The starting design was a 63-residue minibinder that laid two helices against a bacterial V-ATPase subunit E. The effects on binding described here come from computation, not measurement, and may be mistaken.

Target sequence: MALSDILEQIKKLADAEVEKLNTFANEQIYSIQKEFSEKRDKQKAEMEARVEDNIVKIKSRAKTFAKMQNRSALLKAKRELLQEVFTQSVKKLADSPNYVKILTALFKTAKKEFSEAKVIGAKGKEEETKKALHESGAEFELLQKTADIKGGFTLKAGDVEVDFSFESILEKELWNELEMKLNKALF

Starting binder sequence: MKLLALLLELFEYFYEFFKEREERAPDDGGDWRENFRLRFIVVFLEVVIEVLSDEFEEERRRR

Predicted structure:
């Protein structure tokens, strides 16, 4: 009976100590689980943010690339059309009923700088070149040699040779100025 | 037609451009070859604009 009361108190103290240990263990388990859950949520959020950032970067690069391709294709098409315009303008002027008038004006301009010169005219335009030279009053020697040009002439004065062909003016001088402006529009 | 009108606009643009450059060129200084080329281009454009303008008016009368 007295021994039984002592054993009951020992059991109560042991049960209380076991409960403290269980409470402490449960608190440790909860803390570890919470810490793990928070780490996992943080890592997931960081990974999702990284994926989203990469998607945004990929879309931005693709959009920029598509814009550059469209701009390049449009400018190429515009350049080709403008080159054709200059090519057609050479033919138009060479076949103009006023071809002699154009050449006469060019010879008058050349006359201001050159007192003597030799002229190489366009193939198939020998009579027109002769007529324009006469009408200009320029005292240039018309060579029988001709140039493979649609219109205009080449002037040779001593060491100086000047290309007055329609091709040189239109497809070189004017085209180069236009092409420079087109290249600026690209950039 | 549309090509002739486009050519006139283009040549008038270039005429104003090269005419400005000719007017800014030194009268007694600078490279005489460059000054001659500018004058030559300006004269060419003047004559071509006149020629194409006459052809443009003639083409409109036929229509």
């Amino acid at each position: 009976m007295a021994l039984s009361d002592i054993l009951e108190q020992i059991k109560k103290l042991a049960d209380a100590e076991v409960e403290k240990l269980n409470t402490f263990a449960n608190e440790q388990i909860y803390s570890i689980q919470k810490e793990f859950s928070e780490k996992r949520d943080k890592q997931k959020a960081e990974m999702e943010a990284r994926v989203e950032d990469n998607i945004v970067k990929i879309k931005s690069r693709a959009k920029t690339f598509a814009k550059m391709q469209n701009r390049s294709a449009l400018l190429k098409a515009k350049r080709e059309l403008l080159q054709e315009v200059f090519t057609q303008s050479v033919k138009k002027l060479a076949d103009s009923p006023n071809y002699v008038k154009i050449l006469t004006a060019l010879f008058k301009t050349a006359k201001k700088e050159f007192s003597e010169a030799k002229v190489i005219g366009a193939k198939g335009k020998e009579e027109e070149t002769k007529k324009a030279l006469h009408e200009s009053g320029a005292e240039f020697e018309l060579l029988q040699k001709t140039a493979d040009i649609k219109g205009g002439f080449t002037l040779k004065a001593g060491d100086v040779e000047v290309d007055f062909s329609f091709e040189s003016i239109l497809e070189k001088e004017l085209w180069n100025e236009l092409e420079m402006k087109l290249n600026k529009a690209l950039f | 037609m549309k090509l002739l009108a486009l050519l006139l606009e283009l040549f008038e643009y270039f005429y104003e451009f090269f005419k400005e450059r000719e007017e800014r060129a030194p009268d007694d200084g600078g490279d005489w070859r460059e000054n001659f080329r500018l004058r030559f281009i300006v004269v060419f454009l003047e004559v071509v604009i006149e020629v194409l303008s006459d052809e443009f008016e003639e083409e409109r009368r036929r229509r």

On the binder's first helix, L10, F11, F14 and F18 covered a hydrophobic stretch of the target that included F86, L170 and L174. The second helix set F36, F40 and F44 against target residues such as L93, L106, F164 and I169, with salt bridges around the edges. Throughout, residues numbered up to 63 are the binder's and higher numbers are the target's.

The first design combined L7F, F44H and E55A, and predicted binding was far weaker. No reliable pose emerged. F44 had sat among target L93, I102, L106, F166, I169 and L170, a greasy pocket likely to suit polar histidine poorly. Alanine also could not keep E55's salt bridge to K92, so the cause was not isolated.

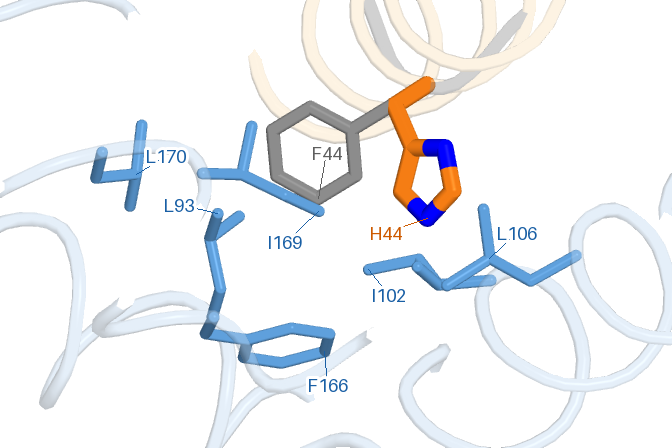
F44H, overlaid on the earlier pose near L93, I102 and F166, with the old side chain gray, the new one orange and target residues blue. In every panel, a dashed line is a polar contact in that particular model; only those that persist from model to model count as bonds in the text.

F14M, R37H and F44Y together were predicted to be strongly deleterious, and the binder's placement was again uncertain. Tyrosine may have brought an unpartnered hydroxyl into the F44 pocket, but the design also replaced the ring lying on target F86 and the arginine paired with E173.

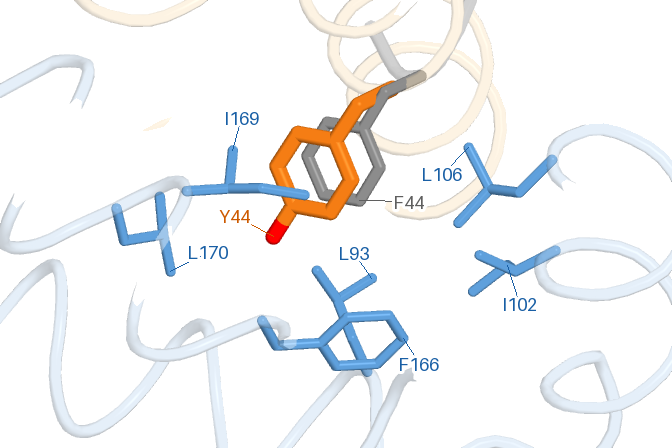
F44Y among target L93, I102, L106 and F166.

With F40M and E55K, predicted binding was much weaker. There was no dependable pose to inspect. Methionine preserved the hydrophobic character of F40, whereas lysine put a positive charge where E55 had paired with target K92, making repulsion a plausible explanation.

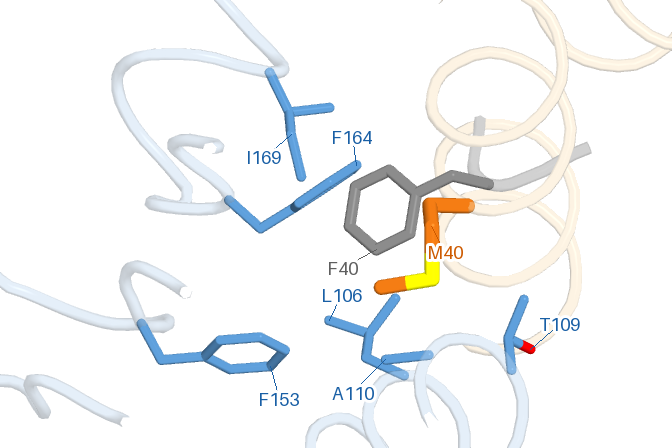
F40M beside target L106, T109 and F164.

F11W alone was predicted to be highly deleterious. F11 had rested on target L170 and L174, and the variant found no convincing pose, suggesting too little room for the larger indole.

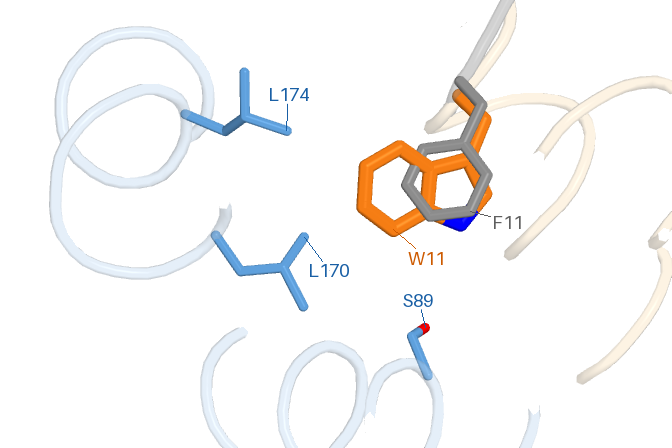
F11W near target S89, L170 and L174.

The next design, W32R, had stronger predicted binding. On the second helix, tryptophan had merely leaned against target E113, while arginine formed a salt bridge with it. A complementary charge apparently served this acidic spot better than an aromatic surface. This design became the baseline.

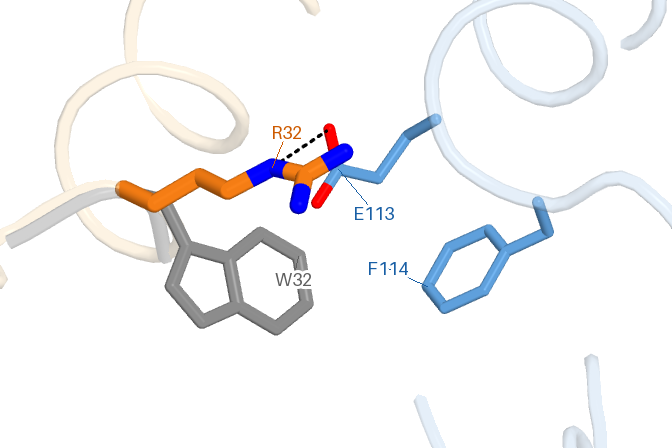
W32R with target E113 and F114.

V51Q weakened predicted binding. Valine had touched target N98 and I102; glutamine kept only N98, and E55's hydrogen bond to S96 disappeared. This end of the second helix seemed to prefer a nonpolar side chain.

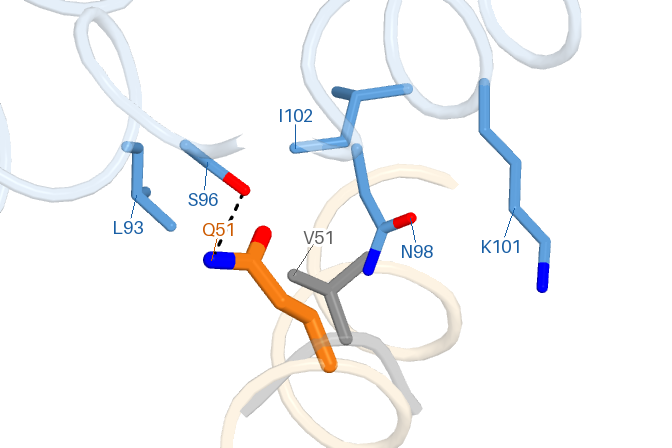
V51Q near target N98, K101 and I102.

Pairing L10D with Y13R was predicted to be severely deleterious. L10 had lain against target F86 and Y13 had hydrogen-bonded to K181, but neither replacement held a lasting contact. Aspartate beside an aromatic ring and arginine beside a lysine were both plausible mismatches.

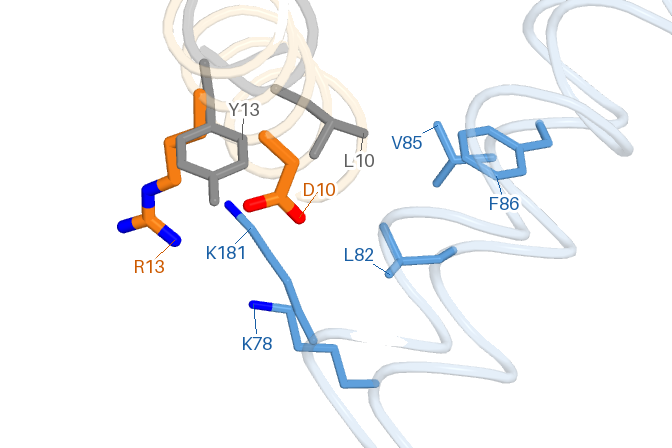
L10D and Y13R with target V85, F86 and K181.

L10M with F40M was predicted to be beneficial. M10 kept target F86 and reached V85, while M40 retained L106, T109 and F164 and traded I169 for A110. Flexible methionines may have followed these surfaces more closely, though neither was tested alone. Both joined the baseline, and the result cast suspicion on E55K in the earlier F40M design.

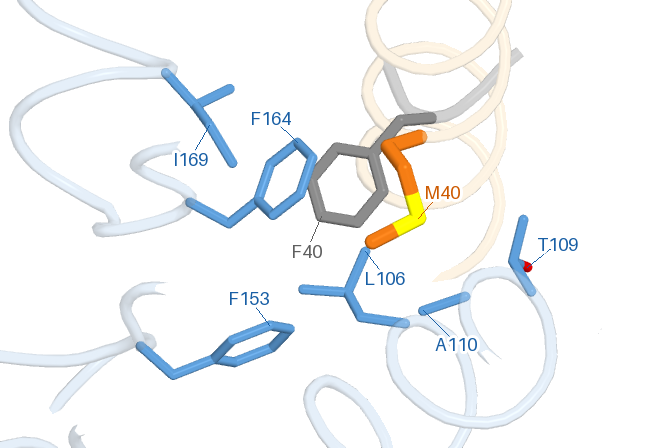
F40M against target L106, T109, A110 and F164.

Predicted binding became far weaker with L3I, L7K and F14W. Position 3 still only grazed the target, K7 shifted from S89 to V85, and W14 kept the partners of F14. Elsewhere, F11 lost L174 and V47 lost K101. Extra bulk or a charge beside V85 may have unsettled the fit, but the contacts did not clearly account for so large an effect.

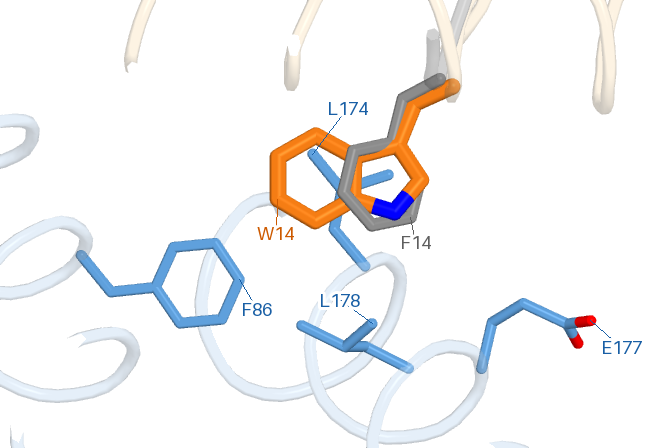
F14W beside target F86, L174 and L178.

A design carrying Y13K, V43L and E50D was predicted to be strongly deleterious. K13 lost the hydrogen bond to target K181, and L43 kept T109 but left A105. D50 no longer paired with K101, probably because aspartate is shorter than glutamate. Any of these could have contributed.

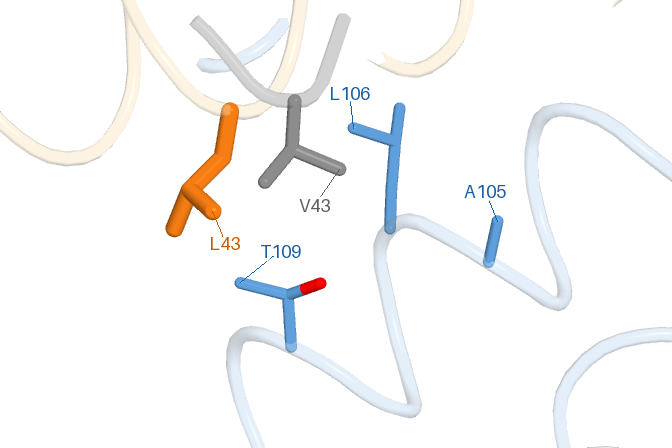
V43L near target A105, L106 and T109.

E9A plus L45F was predicted to be neutral. Position 9 had no stable target contact in either form. L45 had only brushed L174, and phenylalanine engaged both L170 and L174, but F11 lost L174 while F18 and R21 lost E177. The baseline was kept.

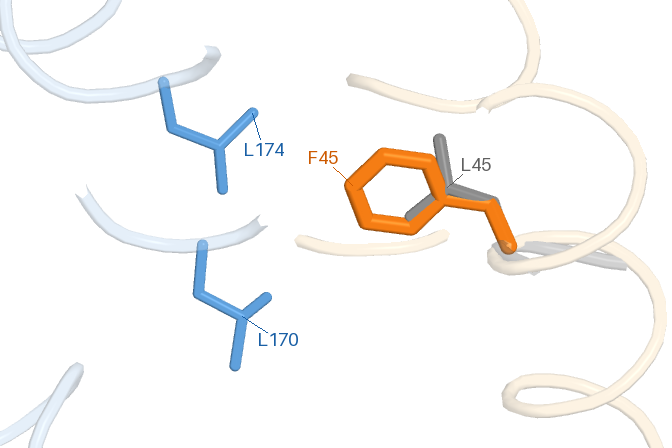
L45F with target L170 and L174.

L45F by itself also left predicted binding about the same. The ring reached I169, L170 and L174, yet F11, F14 and F18 each gave up a contact. It appeared to compete with the first helix for surface, and it was not retained.

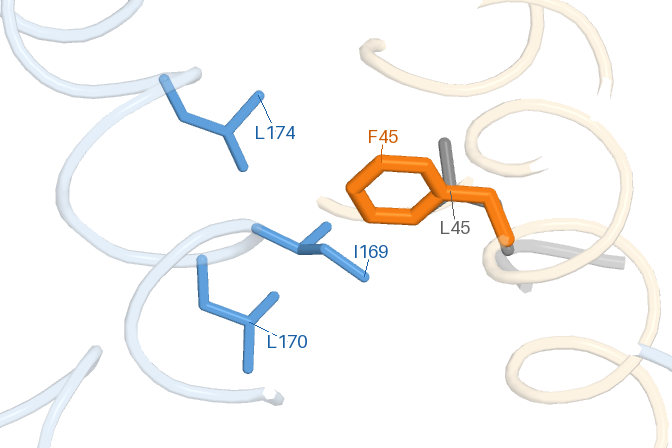
L45F with target I169, L170 and L174.

For R37V with F44L, predicted binding was weaker. V37 still touched target V162 but could not form the salt bridge to E173. L44 held only L106 and I169, suggesting that leucine, although hydrophobic, underfilled the pocket.

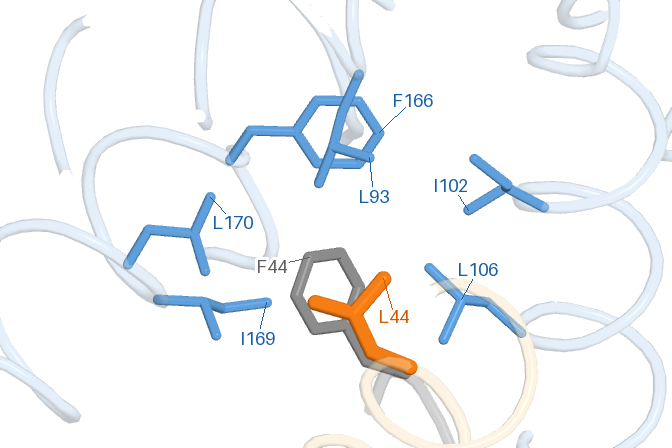
F44L among target L93, I102, L106 and I169.

F44P, V47A and E55F were together predicted to be severely deleterious, with no trustworthy pose. Proline removed the pocket-filling ring and probably distorted the second helix. Alanine shortened a side chain that had met K101, I102 and A105, and F55 could not pair with K92.

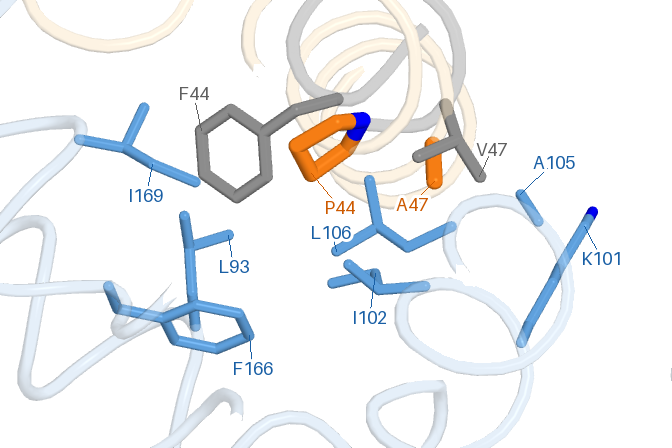
F44P and V47A, overlaid on the earlier pose near target I102, A105 and F166.

The combination of F11I, R32E and V43P gave much weaker predicted binding. Its placement was unresolved, but each edit carried a chemical risk: removing the ring from target L170 and L174, facing E113 with a like charge, and putting proline within a helix.

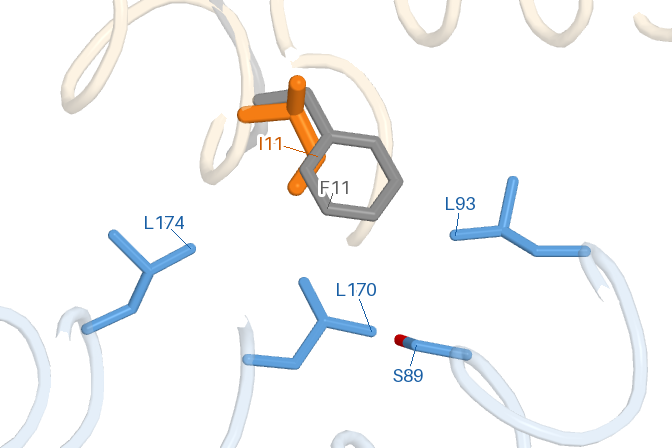
F11I near target L93, L170 and L174.

R37K, V43T and V51I made predicted binding stronger. K37 preserved the contact with target V162 and the salt bridge to E173. T43, similar in shape to valine, kept A105, added L106 and hydrogen-bonded to T109. I51 extended from N98 to K101 and I102, consistent with the nonpolar preference suggested by V51Q. The gain could not be assigned to one edit, and all three entered the baseline.

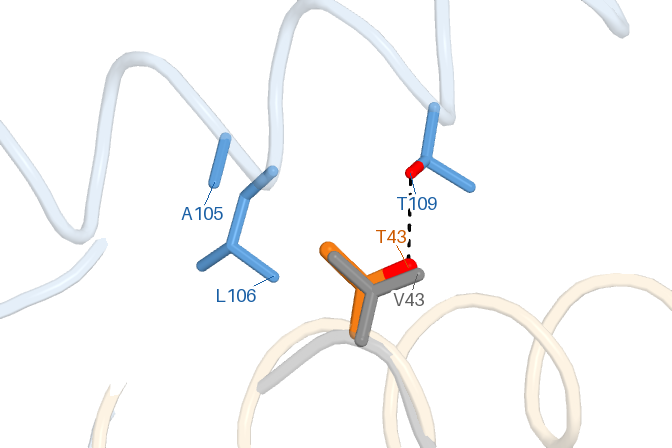
V43T with target A105, L106 and T109.

F14N with R21K was predicted to be neutral. N14 kept target L174 but lost F86, K21 dropped the salt bridge to E177, and Y13's hydrogen bond vanished. New contacts from L3, L7 and M10 to V85, S89 and L82 may have compensated. Neither edit was carried forward.

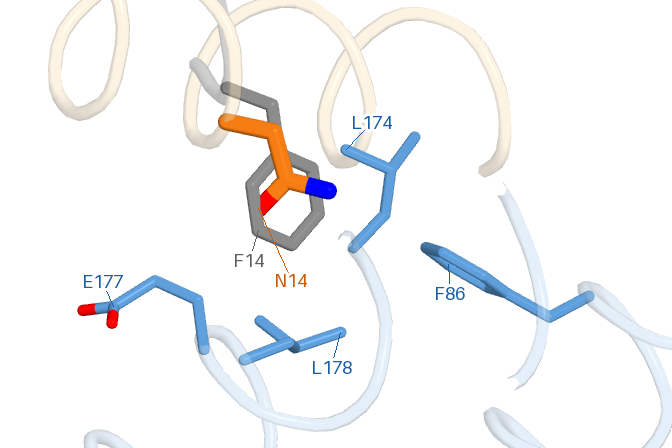
F14N near target F86, L174 and E177.

Y13F and E20R left predicted binding essentially unchanged. F13 rested against target K181 in place of the tyrosine's hydrogen bond, and position 20 stayed clear of the target. The hydroxyl therefore seemed dispensable, and the baseline stood.

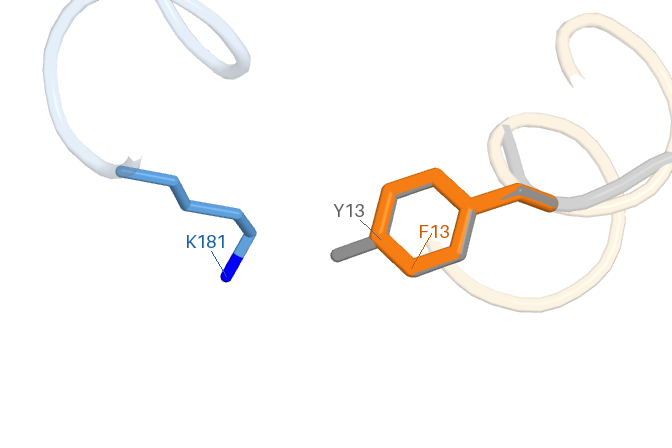
Y13F beside target K181.

The best design overall carried L10M, W32R, R37K, F40M, V43T and V51I. Its modelled interface was confident, and its predicted binding was far stronger than that of the start.

Final binder sequence: MKLLALLLEMFEYFYEFFKEREERAPDDGGDRRENFKLRMIVTFLEVVIEILSDEFEEERRRR

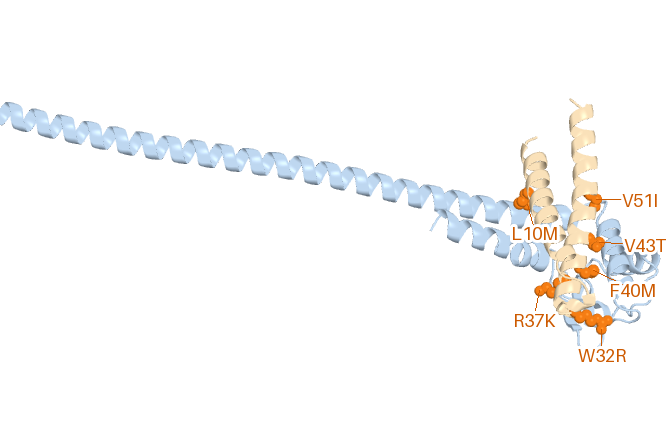
The final complex, with the target pale blue, the binder pale orange and side chains differing from the start as orange spheres.

The predictions favored a closely fitted hydrophobic core, with F44 in the target pocket of L93, I102, F166, I169 and L170, and F11 on L170 and L174. Every design replacing either ring had weaker predicted binding, although only F11W was tested alone. Around them, the preferred design had methionines at 10 and 40, isoleucine at 51 and a small hydrogen-bonding threonine at 43. F36, against target F114 and F164, was never varied.

At the rim, the predictions favored complementary charges: arginine at 32 for target E113, lysine or arginine at 37 for E173, and glutamates at 50 and 55 for K101 and K92. Only the first was supported by an isolated edit. Positions 14 and 21 tolerated a joint change, and added bulk at 45 brought no net gain. The things to avoid were tryptophan at 11, glutamine at 51 and, on the evidence of combined edits, polar or smaller residues at 44, aspartate at 10, like charges facing the target and proline in the second helix.